The starting design was a 64-residue minibinder that laid two helices across a β-sheet and its adjoining loops in an ester cyclase from Sinomonas mesophila. All structures and binding effects described here are model predictions, and experiments might show otherwise.

Target sequence: MTVEDVRRLDEDGVAAWDSHDPDRFVGMFADGFEFRESSLPEPLTTTDQVREYMNSWFTAFPDLHVAATDRVISDDSVAGEIEFTGTHTGPLTAGGQQIPATGKSVRSTAAYLFHVKDGKISSFSARPDTMDLMMQLGIMGSPSAGQ

Starting binder sequence: MTTAEELNRLERMISQFRRLLNILSSSDYDGDDYNPAEQQVASEFLEQLQQLRLKLKKKFKEEQ

Folding the sequences together gives this model.
Amino acid sequence: MTVEDVRRLDEDGVAAWDSHDPDRFVGMFADGFEFRESSLPEPLTTTDQVREYMNSWFTAFPDLHVAATDRVISDDSVAGEIEFTGTHTGPLTAGGQQIPATGKSVRSTAAYLFHVKDGKISSFSARPDTMDLMMQLGIMGSPSAGQ
Amino acid sequence: MTTAEELNRLERMISQFRRLLNILSSSDYDGDDYNPAEQQVASEFLEQLQQLRLKLKKKFKEEQ
């Protein structure tokens, strides 16, 4: 693939999240893909699992908005960062915890990395800034003393 | 964007994840349960970013 083809995949992935369209996102994945996320103990390996993961964010933040803020794009990979905003009006699973709606608005970030094989995403890794998110939700105060 | 500019952005990302890993592994951050999955994913990110850096450095050298 060209760098421009990989850039289009990246743009399509961000658009799928921003438009709350899990089918658009999972349609980009190759057979045998792995999806890792820092709050999940095991990778997700089916499109249904990824769809459920995305829908959990949309349930927690029905007004979720996602935009890319930085990226490095090669002919077979993207490393980037997104900013996301939303109002926490539904249940959220974060940091291994179930968090009932807080009503708080957030502006936080996530890092991501994906590789491409044969025009499809073969691996995807995401790392939301979970501590920042939980602090904005009012669930966590400052880090432990000594930070 | 040039390969040199991409390398600069990548070095910033690598530095950010190194600092994150130092914080997550610090003995001074006691009393909170570190999320083992968060440390594992951060380490994996850093490893993958370093592999991407090697690829981009090779590409930059070939362009010389």

On binder helix 1, R9 formed a salt bridge with target D70, M13 lay against target D70, R71, V72 and A79, and F17 and L20 met target R127. On helix 2, E38 and V41 touched target S38 and R127, F45 covered the strands bearing target A111 to L113 and S125 to R127, and Q48 rested on target L113 and H115. Binder E44 and K55 paired with target R36 and D76, respectively.

Each mutant was built on the reference, the best design up to that point, and compared with it. Replacements always refer to the binder.

## Mutant 1: L20P

Once L20P was introduced, the predicted interaction weakened. The leucine had rested against target R127, but the mutant could not be placed reliably. Proline lacks a backbone amide hydrogen and may have distorted helix 1. The reference was unchanged.

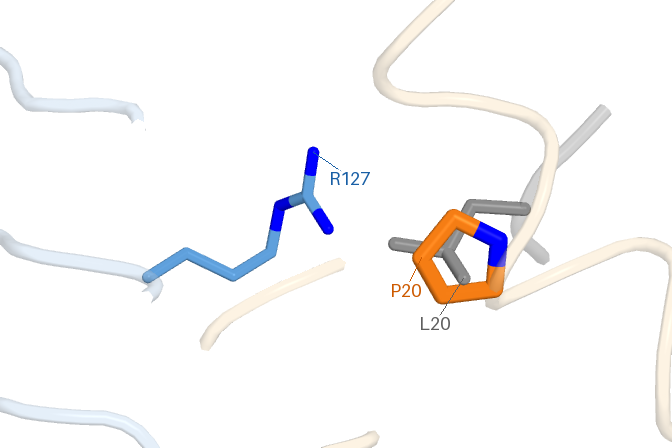
L20P beside target R127, with the old side chain in gray, the new one in orange and target residues in blue. Only one of the repeated predictions is pictured each time, with dashes for its possible hydrogen bonds; the text goes by what most predictions agree on, which may be fewer bonds.

## Mutant 2: M13S+Q48L

Predicted binding after M13S+Q48L deteriorated sharply, and no dependable pose emerged. Serine was probably too short to replace methionine against target V72 and A79, while leucine removed a polar group beside target H115. Their effects could not be separated, and both were discarded.

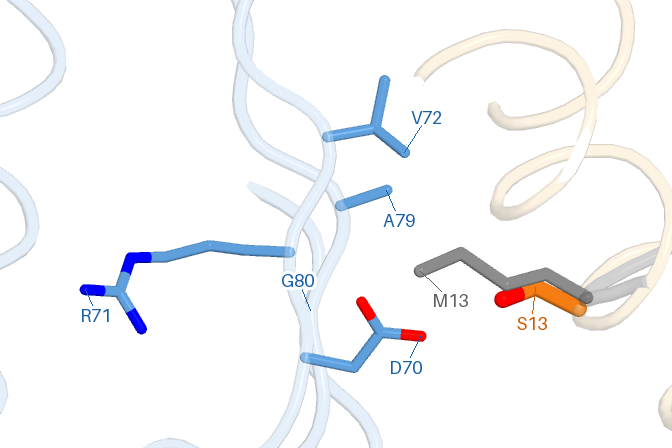
M13S with target D70, R71, V72, A79 and G80.

## Mutant 3: E38K

The sequence containing E38K was predicted to bind more loosely, and its placement was uncertain. The glutamate had formed a salt bridge with target R127 and a backbone hydrogen bond with target S38. Reversing the charge probably turned attraction to the arginine into repulsion. E38 was retained.

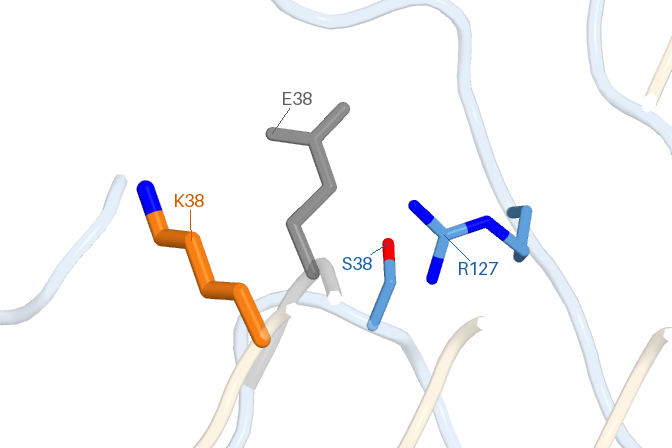
E38K with target S38 and R127.

## Mutant 4: V41F

The V41F variant was set against the reference, and its modelled binding proved superior. Valine had reached only target S38 and R127, whereas the ring also covered R36, E37, S125 and A126. Binder L49 gained contact with target L113, although binder E38 lost its backbone hydrogen bond. The larger side chain apparently filled unused space over neighboring strands, and this mutant became the reference.

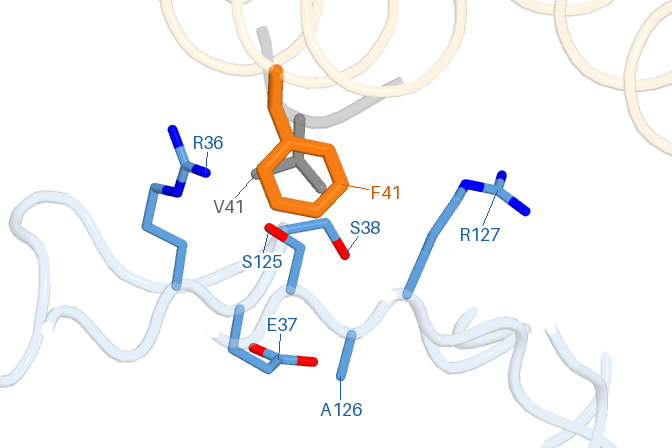
V41F with target R36, E37, S38, S125, A126 and R127.

## Mutant 5: A37I

A37I appeared highly favorable to predicted binding. Alanine had made no lasting contact, but isoleucine reached target P41. Burying nonpolar surface against this loop plausibly outweighed the loss of binder E44's salt bridge and of binder L52's contact with target V72. A37I was carried forward.

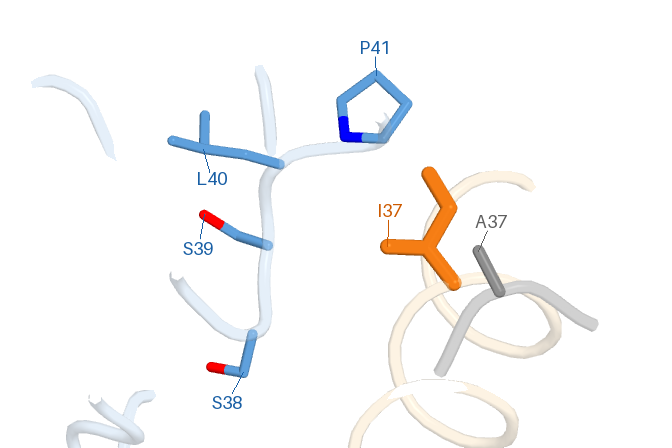
A37I with target S38, S39, L40 and P41.

## Mutant 6: F17T+A42N

With F17T+A42N in place, the computed interaction strengthened. F17 had lain against target A111 and R127, and A42 had no steady partner. Both new side chains hydrogen-bonded to R127, whose guanidinium group suits oxygen acceptors. The E44 and L52 contacts also returned, and binder F45 regained R127. Neither replacement could be credited alone, and both entered the reference.

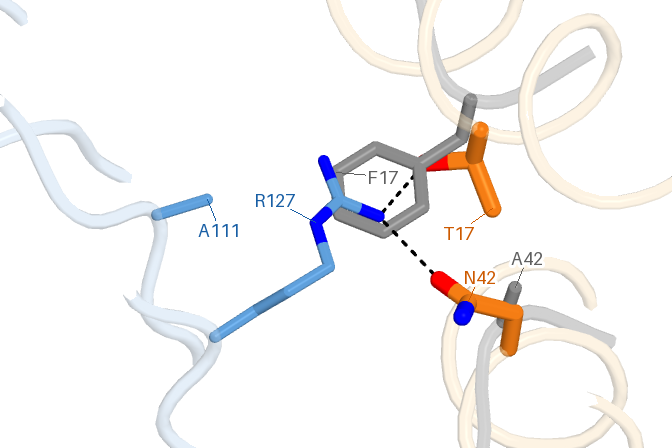
F17T+A42N with target A111 and R127.

## Mutant 7: L20I

Modelled binding after L20I remained comparable. Isoleucine met target R127 as leucine had, suggesting that either aliphatic shape served here, although proline had not. L20 was kept.

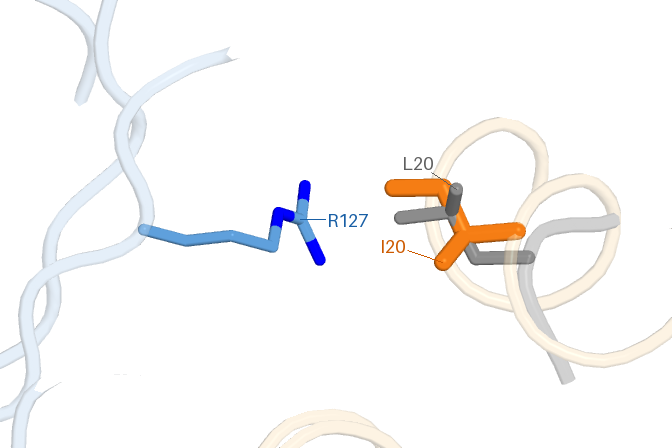
L20I with target R127.

## Mutant 8: N42K

The sequence containing N42K was predicted to bind far more loosely. Lysine still touched target R127 but could not accept its hydrogen bond, and the added positive charge was probably unwelcome. Binder I37 also lost contact with target S39, and binder F45 with R127. N42 stayed.

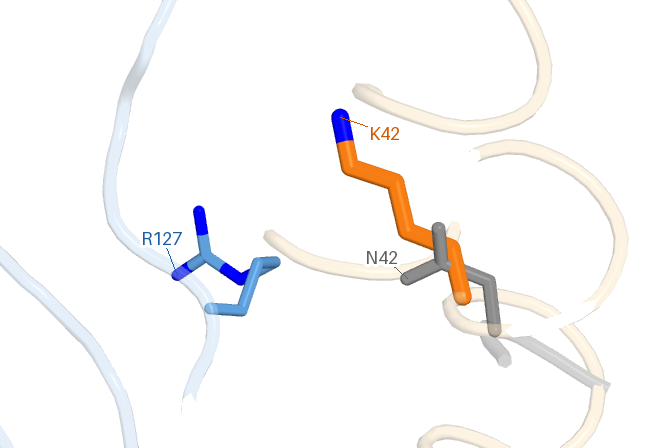
N42K with target R127.

## Mutant 9: E44K

Set against the reference, the E44K variant was indistinguishable in predicted binding. The salt bridge with target R36 gave way to neighboring like charges, and binder Q48 lost a hydrogen bond to target H115. The contacts did not explain this tolerance, though flexible, solvated side chains might soften the repulsion. E44K was not adopted.

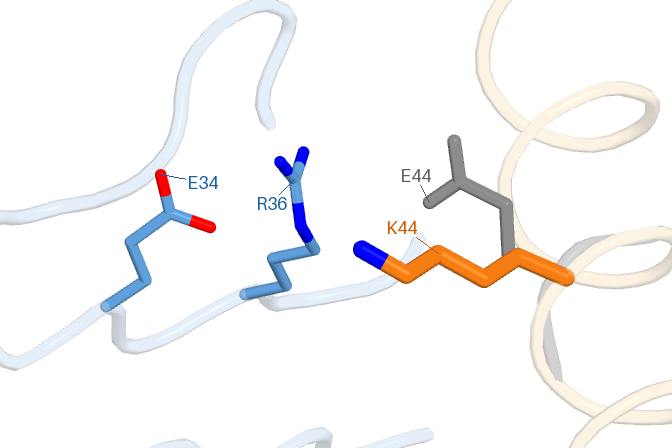
E44K with target E34 and R36.

## Mutant 10: L10F+Q16M

L10F+Q16M appeared strongly unfavorable to computed binding. L10 had only grazed target V72, whereas phenylalanine pressed on V72 and A79. Position 16 remained marginal, with methionine brushing target E81 as well as R127. Binder M13 lost target D70 and binder L52 lost V72, so the ring may have crowded its neighbors, but the cause was not isolated. Both replacements were dropped.

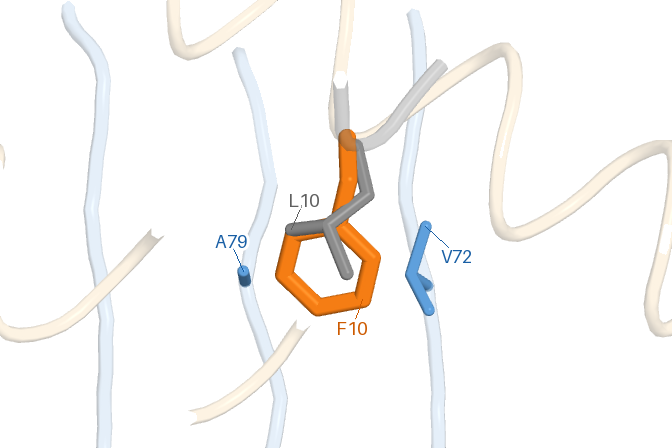
L10F with target V72 and A79.

## Mutant 11: T17K

Once T17K was introduced, the predicted interaction weakened greatly. A hydrogen bond to target R127 was exchanged for a nearby positive charge. Binder M13 gained target V72, but binder L20 and F45 lost R127, and binder I37 lost target S39. Since uncharged phenylalanine and threonine had both been accommodated, repulsion was the likely cause. T17 remained.

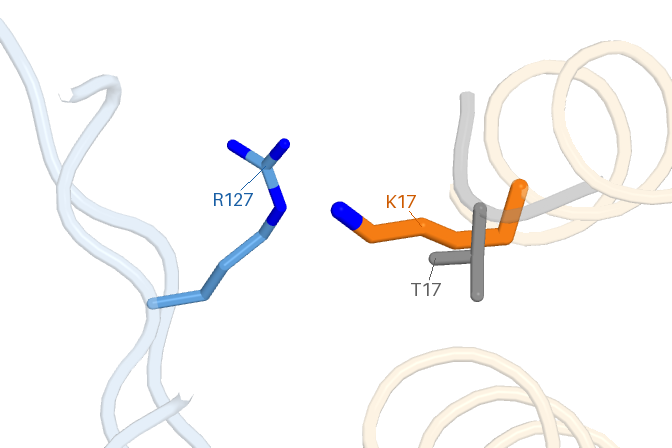
T17K with target R127.

## Mutant 12: L52F

Predicted binding after L52F stayed much the same. Leucine had touched target V72, and the ring extended this to I73, S74 and S77 through A79. Binder E6 gained V72, while binder M13 lost target D70. The broader contact brought no evident benefit, and L52 was retained.

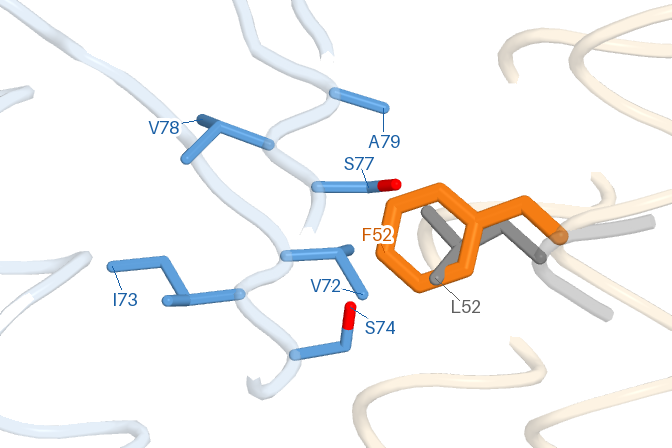
L52F with target V72, I73, S74, S77, V78 and A79.

## Mutant 13: F45G

The sequence containing F45G was expected to bind much more loosely, and the model found no reliable arrangement for it. The ring had covered target A111, Y112, L113, S125 and R127. Glycine presumably emptied the center of the interface and may also have destabilized helix 2. F45 was kept.

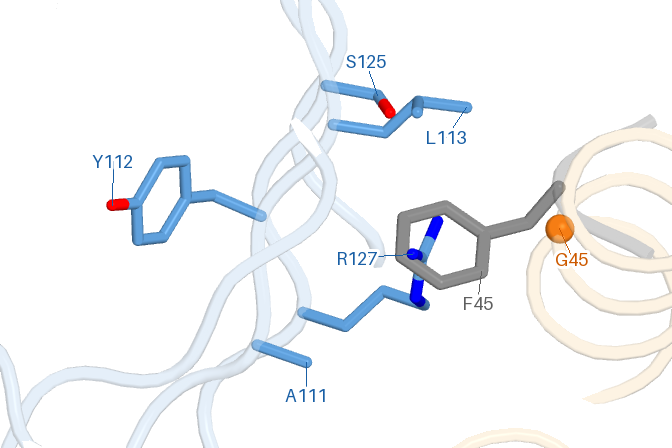
F45G with target A111, Y112, L113, S125 and R127.

## Mutant 14: Y34F

The Y34F variant matched the reference in modelled binding. Tyrosine had rested on target G95 and G96, whereas phenylalanine made no persistent contact, suggesting that this loop contact contributed little. The reference stood.

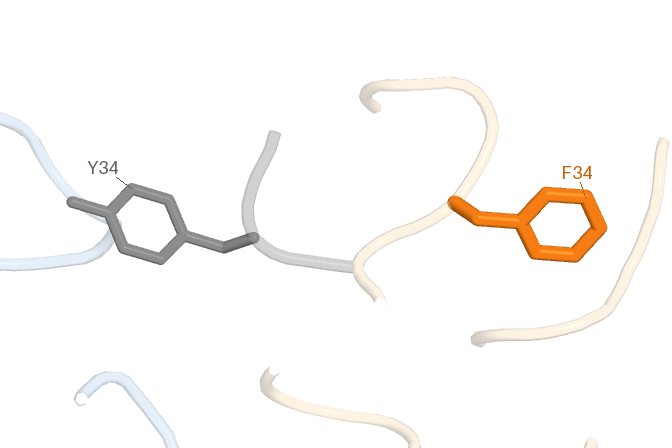
Y34F, with the old binder laid onto the new pose and no target residue near enough to be drawn.

## Mutant 15: R9Y+F45I

R9Y+F45I seemed unfavorable to predicted binding. Tyrosine gave up the salt bridge with target D70 but spread over D70 to V72 and G80, hydrogen-bonding to the backbone of E81. Isoleucine only skimmed target L113, S125 and R127, and binder M13 and F41 also lost contacts. Poorer filling at position 45 would agree with F45G, although R9Y may have contributed. Neither was retained.

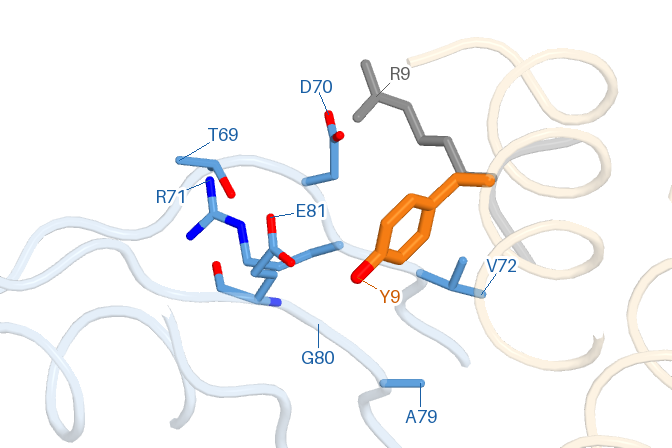
R9Y with target T69, D70, R71, V72, A79, G80 and E81.

## Mutant 16: E6R

With E6R introduced, the computed interaction persisted essentially unaltered. Glutamate had lightly touched target V72 and I73, while arginine lay against V72 but approached the like-charged target R7. Binder M13 gained V72 as binder L52 lost it. These changes may have offset one another, and E6 was kept.

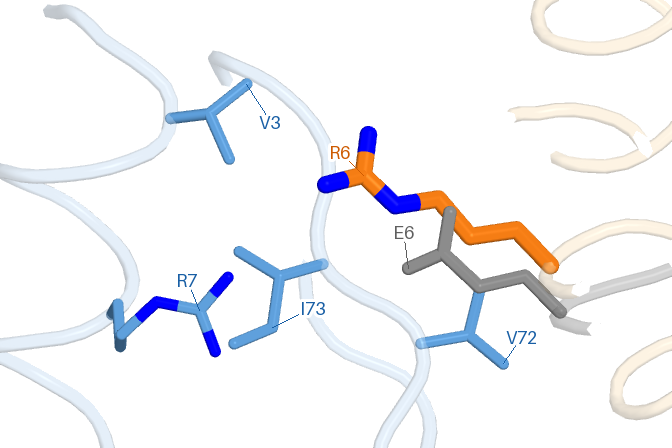
E6R with target V3, R7, V72 and I73.

## Mutant 17: R9I+Y34Q

Predicted binding after R9I+Y34Q improved. Isoleucine surrendered the salt bridge but lay against target D70 and V72, while glutamine kept tyrosine's contacts with target G95 and G96. Binder R12 gained a salt bridge with target E81 and binder E6 settled on V72, although binder M13 lost D70. Nonpolar contact at V72 and the new ion pair may have compensated, but neither replacement was tested alone. Both were adopted.

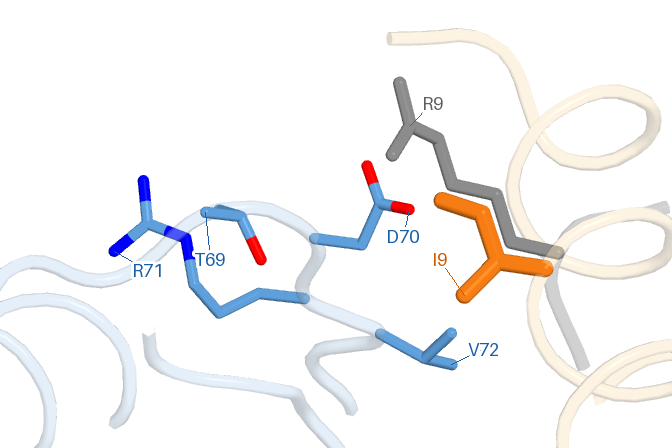
R9I with target T69, D70, R71 and V72.

## The resulting design

The best design combined R9I+F17T+Y34Q+A37I+F41 in place of valine with A42N. Its interface was modelled with confidence, and its predicted binding far exceeded that of the starting design.

Final binder sequence: MTTAEELNILERMISQTRRLLNILSSSDYDGDDQNPIEQQFNSEFLEQLQQLRLKLKKKFKEEQ

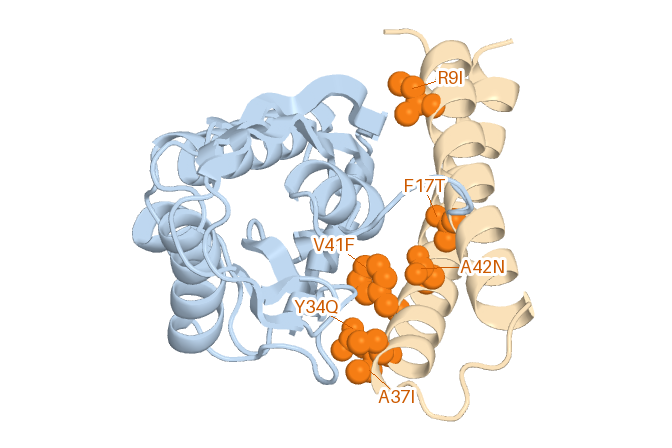
The final complex, with the target in pale blue, the binder in pale orange and side chains that differ from the start as orange spheres.

The predictions favored a well-filled nonpolar core on binder helix 2: aromatic rings at positions 41 and 45 over the target strands bearing R36, L113 and S125, and isoleucine at 37 against the target S39 to P41 loop. Around target R127, they favored neutral hydrogen-bond acceptors at binder positions 17 and 42, an aliphatic residue at 20, and glutamate over lysine at 38. The target V72 and A79 patch was served by aliphatic side chains at binder positions 9, 10, 13 and 52, with extra bulk at 10 or 52 showing no advantage. At the rim, binder R12 paired with target D70 and E81, and binder K55 with target D75 and D76, although neither was varied. Binder positions 6, 34 and 44 tolerated the replacements tried. The predictions argued against positive charge near target R127, proline at binder position 20, and a smaller side chain at 45.